Designing a minibinder against a Microviridae protein

The target is a nonstructural protein, or possibly one domain of it, from an unclassified member of the Microviridae.

Target sequence: MEPQRKGIYAVRDLVADYILSGLIMENTDAPAIRAFHDALANPQSMLAQHPKDYVLLDLGEINLDTGVIIGATPIIIATGSSWLEQKERAEL

The binder has 70 residues and starts as: SEPITVEIVVESLERNGRPIVRVTVRVILEDGSVPVEVEVEPRAEDVDPAQIRAIAERAEAKALSIYAAQ

The site on the target combines a strand carrying Ile75, Ile76 and Ile77, the preceding loop with Ala72 and Thr73, a helix bearing Asp29 and Ile33, and Asp58 on another strand. The binder lays its third strand and its helix against this surface.

All structures and outcomes here are computed predictions, not measurements. Each round mutates the best design so far, called the parent. Mutations are always in the binder, and the residues they contact are the target's.

1. What happens when arginine 58 goes to asparagine and lysine 62 to alanine? Both sit on the helix. Arg58 hydrogen-bonds to the Thr73 backbone and rests on Ile75, while Lys62 lies against Ile75 and Ile77 and forms salt bridges with the target's Asp29 and Asp58. Predicted affinity falls sharply, and no reliable complex emerges. The shorter, uncharged replacements probably cannot reach those polar partners.

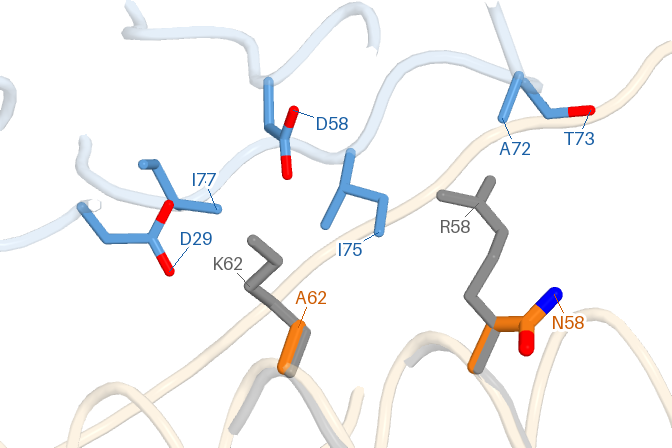
Arginine 58 to asparagine and lysine 62 to alanine, overlaid on the parent's pose near target Asp29, Asp58, Thr73 and Ile75, with old side chains gray, new ones orange and target residues blue. Each close-up shows one of several predicted models, with close polar atoms joined by dashes; the text follows the consensus of the predictions, so the two can differ.

2. How about arginine 58 to leucine, with alanine 50 to aspartate? Ala50, also helical, has no lasting contact, whereas Arg58 meets Thr73 and Ile75. The result is a large predicted loss, with the binder's placement uncertain. Leucine's side chain cannot donate a hydrogen bond, a plausible cause, though Asp50 may contribute.

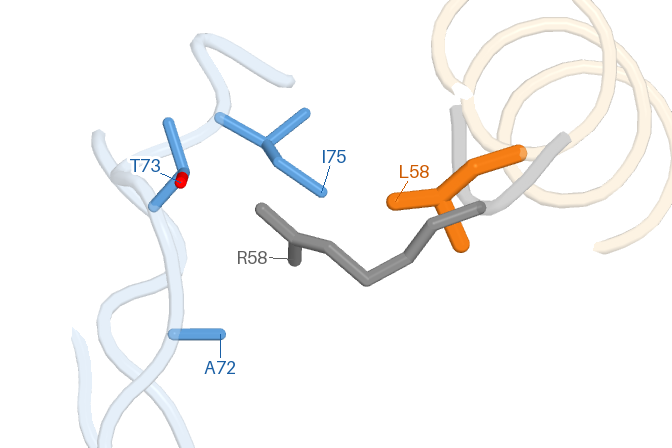
Arginine 58 to leucine, beside target Ala72, Thr73 and Ile75.

3. What comes of serine 33 to glutamate and glutamate 39 to isoleucine? Ser33 is in a loop with no steady partner. Glu39, on the third strand, pairs backbone to backbone with Ile76 and leans against it. Computed binding goes up, making this the new parent. Ile39 keeps both interactions, and a strand-favoring hydrocarbon may suit that nonpolar neighbor better. Glu33 gains a backbone hydrogen bond to Arg89, and binder Val34 meets Glu85 and Gln86, although binder Val38 leaves Ile77. Either mutation could be responsible.

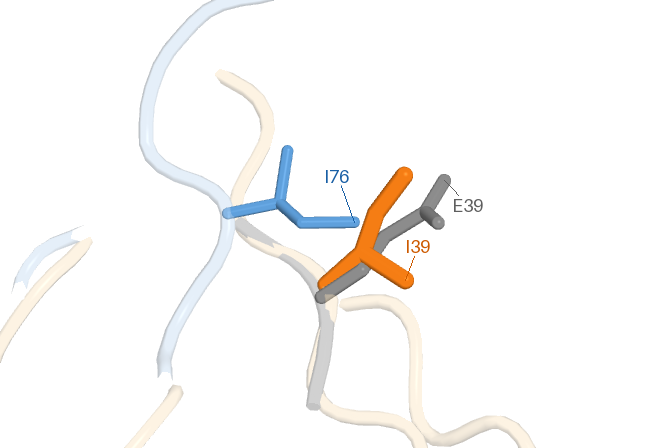
Glutamate 39 to isoleucine, next to target Ile76.

4. Next, how do valine 40 to lysine and isoleucine 66 to serine fare? Val40 contacts Thr73 and Ile75 from the strand, and Ile66 covers Asp29, Ile33 and Ile77 from the helix. The variant badly underperforms in silico and finds no convincing position. Putting a charge and a small hydroxyl in place of two hydrophobic groups likely spoils the packing.

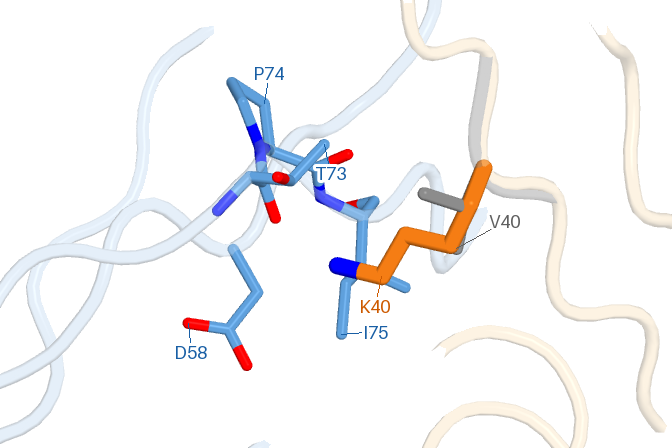
Valine 40 to lysine, on the parent's pose near target Thr73, Pro74 and Ile75.

5. What about glutamate 37 to aspartate, valine 38 to lysine, arginine 58 to glutamine and isoleucine 66 to threonine? Glu37 grazes Ile76, Ile77 and Thr79, Val38 and Arg58 rest on Ile75, and Ile66 meets Asp29, Ile33 and Ile77. Computed binding drops steeply, with no dependable arrangement. Lys38 and Thr66 bring polar groups to the target's isoleucines, which may explain it, but no mutation is isolated.

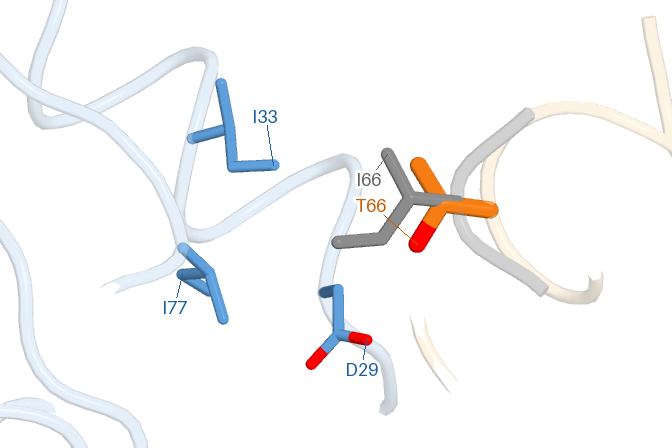
Isoleucine 66 to threonine, on the parent's pose by target Asp29, Ile33 and Ile77.

6. What follows from glycine 32 to tyrosine, valine 38 to isoleucine, isoleucine 39 to tyrosine and glutamate 41 to asparagine? The loop's Gly32 brushes Arg89, Val38 sits on Ile75, Ile39 pairs with Ile76, and Glu41 skims Ile76. The set is predicted to diminish binding greatly, and the docking becomes unclear. Added bulk might disturb the strand pairing, or the loop may need glycine's flexibility.

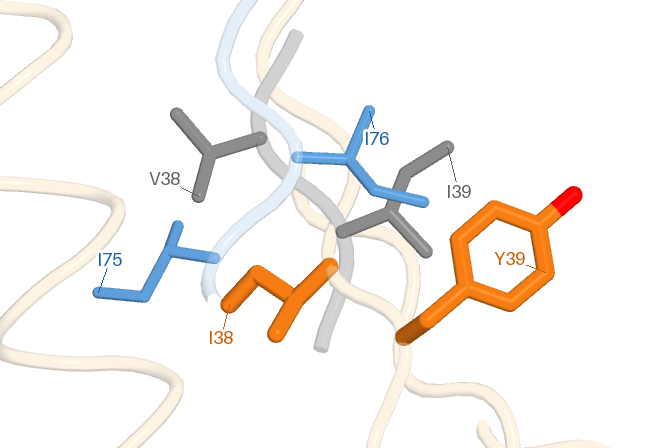
Isoleucine 39 to tyrosine and valine 38 to isoleucine, on the parent's pose near target Ile75 and Ile76.

7. What is the effect of aspartate 31 to serine and proline 42 to valine? Neither Asp31, in a loop, nor Pro42, on the third strand, holds a steady contact. Predicted affinity rises, and both mutations are carried forward. Val42 only brushes Thr73, and binder Val38 returns to Ile77. The hydrogen bonds from binder Asn16 to Asp17 and from Glu33 to Arg89 disappear, as does Val34's contact with Glu85. The contacts hardly explain the gain, though replacing proline may regularize the strand.

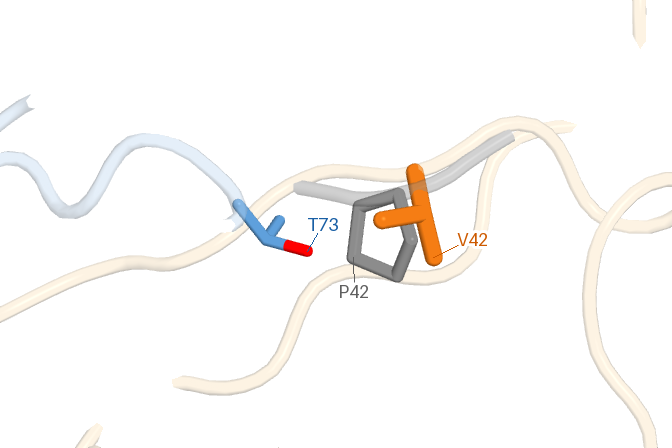
Proline 42 to valine, near target Thr73.

8. How does the design respond to arginine 58 to leucine plus lysine 62 to glutamate? Arg58 supplies the hydrogen bond to Thr73, and Lys62 bridges the two target aspartates. Predicted affinity plunges, and no trustworthy complex forms. Besides the missing hydrogen bond donor, a negative charge at 62 would be expected to repel those aspartates.

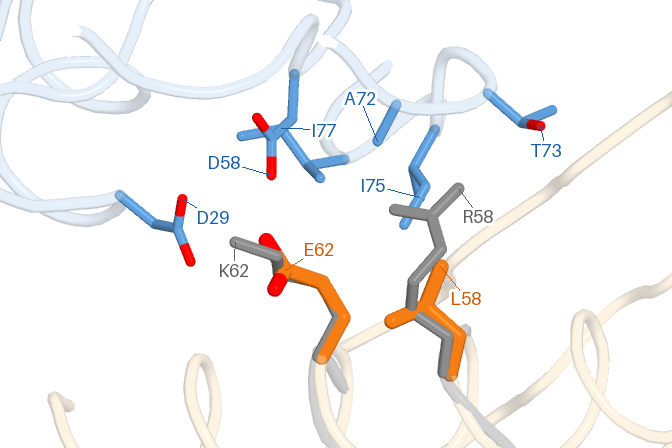
Lysine 62 to glutamate and arginine 58 to leucine, on the parent's pose near target Asp29, Asp58, Thr73 and Ile75.

9. And if arginine 58 to leucine comes with glutamate 37 to methionine? Glu37 lightly touches Ile76 and Ile77, and Arg58 engages Thr73 and Ile75. This too is a large predicted loss. Here the complex can be read: Met37 makes only glancing contacts, now including Thr79 and Ser82, while Leu58 still rests on Ile75 but lacks the bond to Thr73. This suggests that hydrophobic contact alone is insufficient at 58, although Met37 is not ruled out.

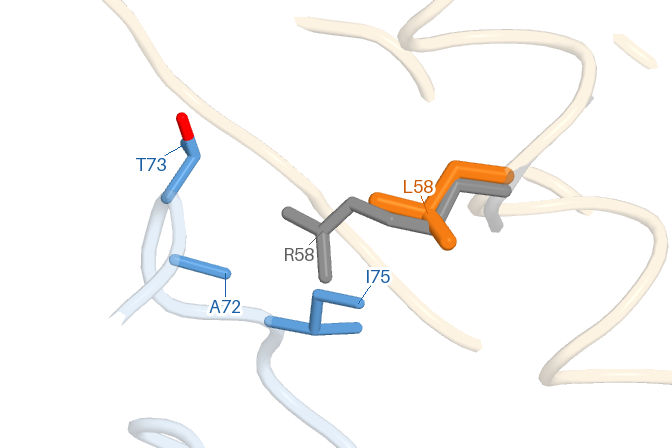
Arginine 58 to leucine, with target Ala72, Thr73 and Ile75.

10. What do glutamate 37 to arginine and lysine 62 to phenylalanine do? Glu37 is at the fringe of Ile76 and Ile77, while Lys62 spans Ile75, Ile77 and both aspartates. Computed binding goes far down, leaving the binding mode unresolved. An aromatic ring could suit the isoleucines but offers the aspartates no countercharge, which is the likelier problem.

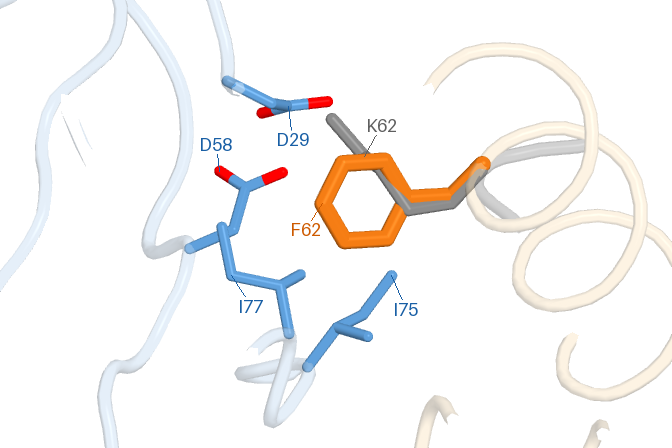
Lysine 62 to phenylalanine, on the parent's pose among target Asp29, Asp58, Ile75 and Ile77.

11. Where do valine 40 to threonine and arginine 58 to lysine lead? Both original residues lie on Ile75, and Arg58 also bonds to Thr73. The pair underperforms in silico by a wide margin. Thr40 contacts Thr73 instead of Ile75, and Lys58 merely grazes Ala72. Binder Val38 also loses Ile77, and Lys62 packs less against Asp29. Preserving shape at 40 and charge at 58 is apparently not enough, perhaps because both give up Ile75.

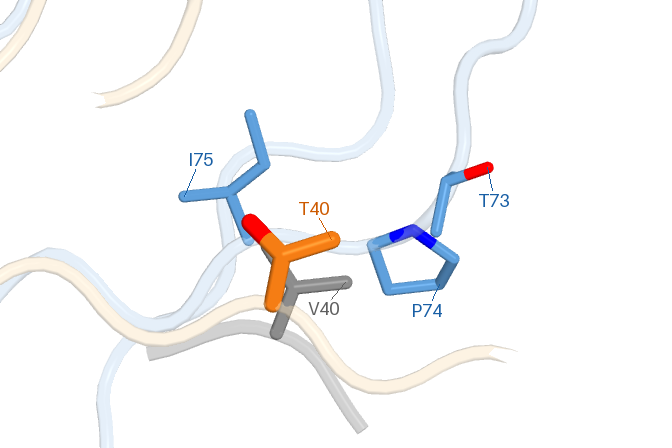
Valine 40 to threonine, near target Thr73, Pro74 and Ile75.

12. How do serine 12 to proline and isoleucine 52 to valine play out? Ser12, on the first strand, and Ile52, on the helix, have no regular target contact. Predicted affinity is essentially unchanged, and the parent stays. The new residues also stay clear of the target, which probably explains the indifference.

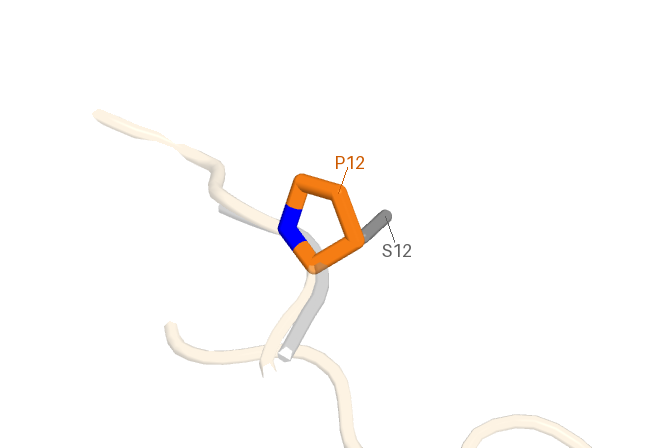
Serine 12 to proline, with no target residue near enough to draw.

13. What results from arginine 58 to glutamine, lysine 62 to isoleucine, isoleucine 66 to alanine and alanine 69 to tryptophan? The first three form the helix's contact face, running from Thr73 across the aspartates to Ile33, while Ala69 has no steady partner. A heavy predicted loss follows, without a credible docked structure. Removing both positive charges and most of the side chain at 66 likely strips away too much.

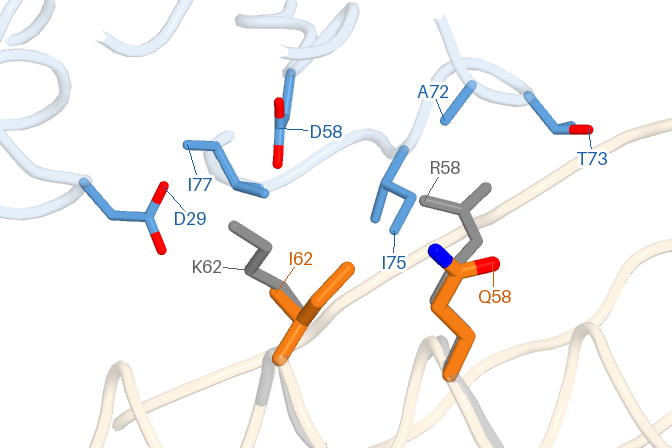
Lysine 62 to isoleucine and arginine 58 to glutamine, on the parent's pose near target Asp29, Asp58, Thr73 and Ile75.

14. How does the binder take valine 38 to tyrosine, isoleucine 39 to valine, arginine 58 to phenylalanine and alanine 69 to leucine? Val38 touches Ile75 and Ile77, Ile39 pairs with Ile76, Arg58 meets Thr73 and Ile75, and Ala69 has no stable contact. Predicted affinity falls a long way, and the fit cannot be established. Two rings may crowd Ile75, and phenylalanine cannot replace arginine's hydrogen bond.

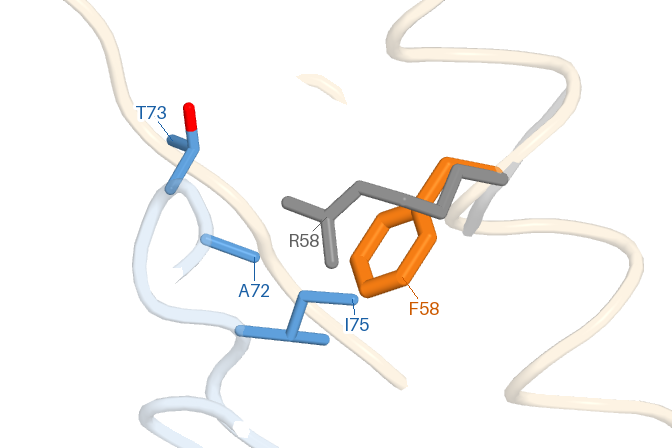
Arginine 58 to phenylalanine, on the parent's pose by target Ala72, Thr73 and Ile75.

15. What of valine 38 to threonine, isoleucine 39 to valine, glutamate 57 to tyrosine and lysine 62 to arginine? Val38 and Ile39 line the target's three strand isoleucines, Lys62 reaches the aspartates, and helical Glu57 has no consistent partner. Together they are predicted to diminish binding severely, and the binder's orientation is in doubt. Arginine retains the charge, so its broader tip or the polarity of Thr38 may be the obstacle.

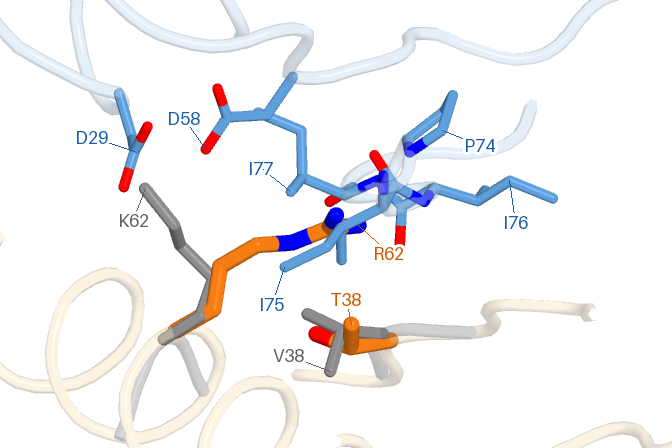
Lysine 62 to arginine and valine 38 to threonine, on the parent's pose near target Asp29, Asp58, Ile75 and Ile77.

16. What happens with proline 35 to alanine, arginine 43 to lysine, alanine 50 to proline and alanine 59 to methionine? Pro35 skims Gln86 from the third strand, and the others make no persistent contact. The variant outperforms the parent in silico and replaces it. Met59 reaches from the helix onto Ile75, and binder Arg58 adds contact with Ala72. The other three new residues stay off the target. Extra hydrophobic coverage of Ile75 is an appealing explanation, though methionine is not tested alone.

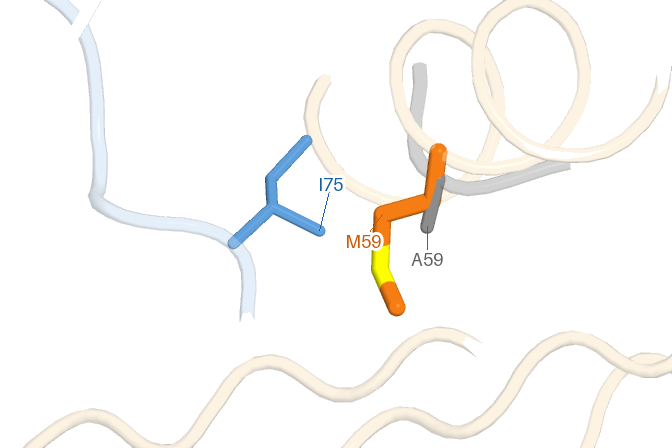
Alanine 59 to methionine, beside target Ile75.

The best design comes from round 16 and carries the mutations of rounds 3, 7 and 16. Its modelled interface is confident, and it far outperforms the start in silico.

Final sequence: SEPITVEIVVESLERNGRPIVRVTVRVILESGEVAVEVIVEVKAEDVDPPQIRAIAERMEAKALSIYAAQ

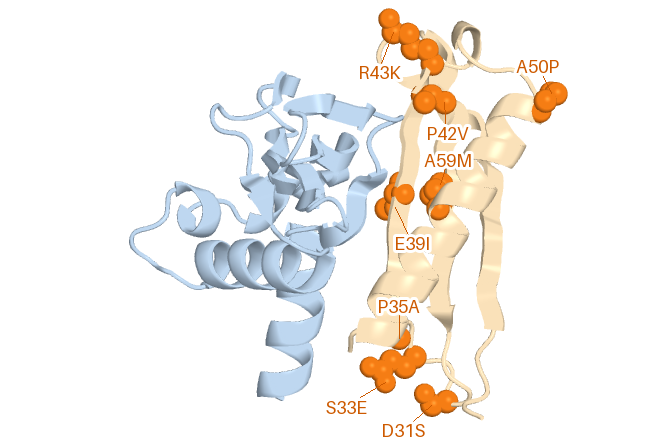
The final complex, with the target pale blue, the binder pale orange and side chains that differ from the start as orange spheres.

What does this target want? The predictions favor hydrophobic cover for its strand isoleucines. On the binder's strand, that means compact valines at 38 and 40, with isoleucine at 39 pairing its backbone with target Ile76. On the binder's helix, it means methionine at 59 over target Ile75, and isoleucine at 66 against target Ile33 and Ile77.

They also favor two long, positive binder residues that combine packing with polar contacts: Arg58, bonding to the target's Thr73 backbone, and Lys62, bridging the target's Asp29 and Asp58. Every variant that replaces either has much lower predicted affinity, even when the charge is kept. The predictions likewise argue against polar groups at binder positions 38, 40 and 66, and aromatic bulk at 38 or 39. Since mutations always come in groups, each of these preferences remains an inference.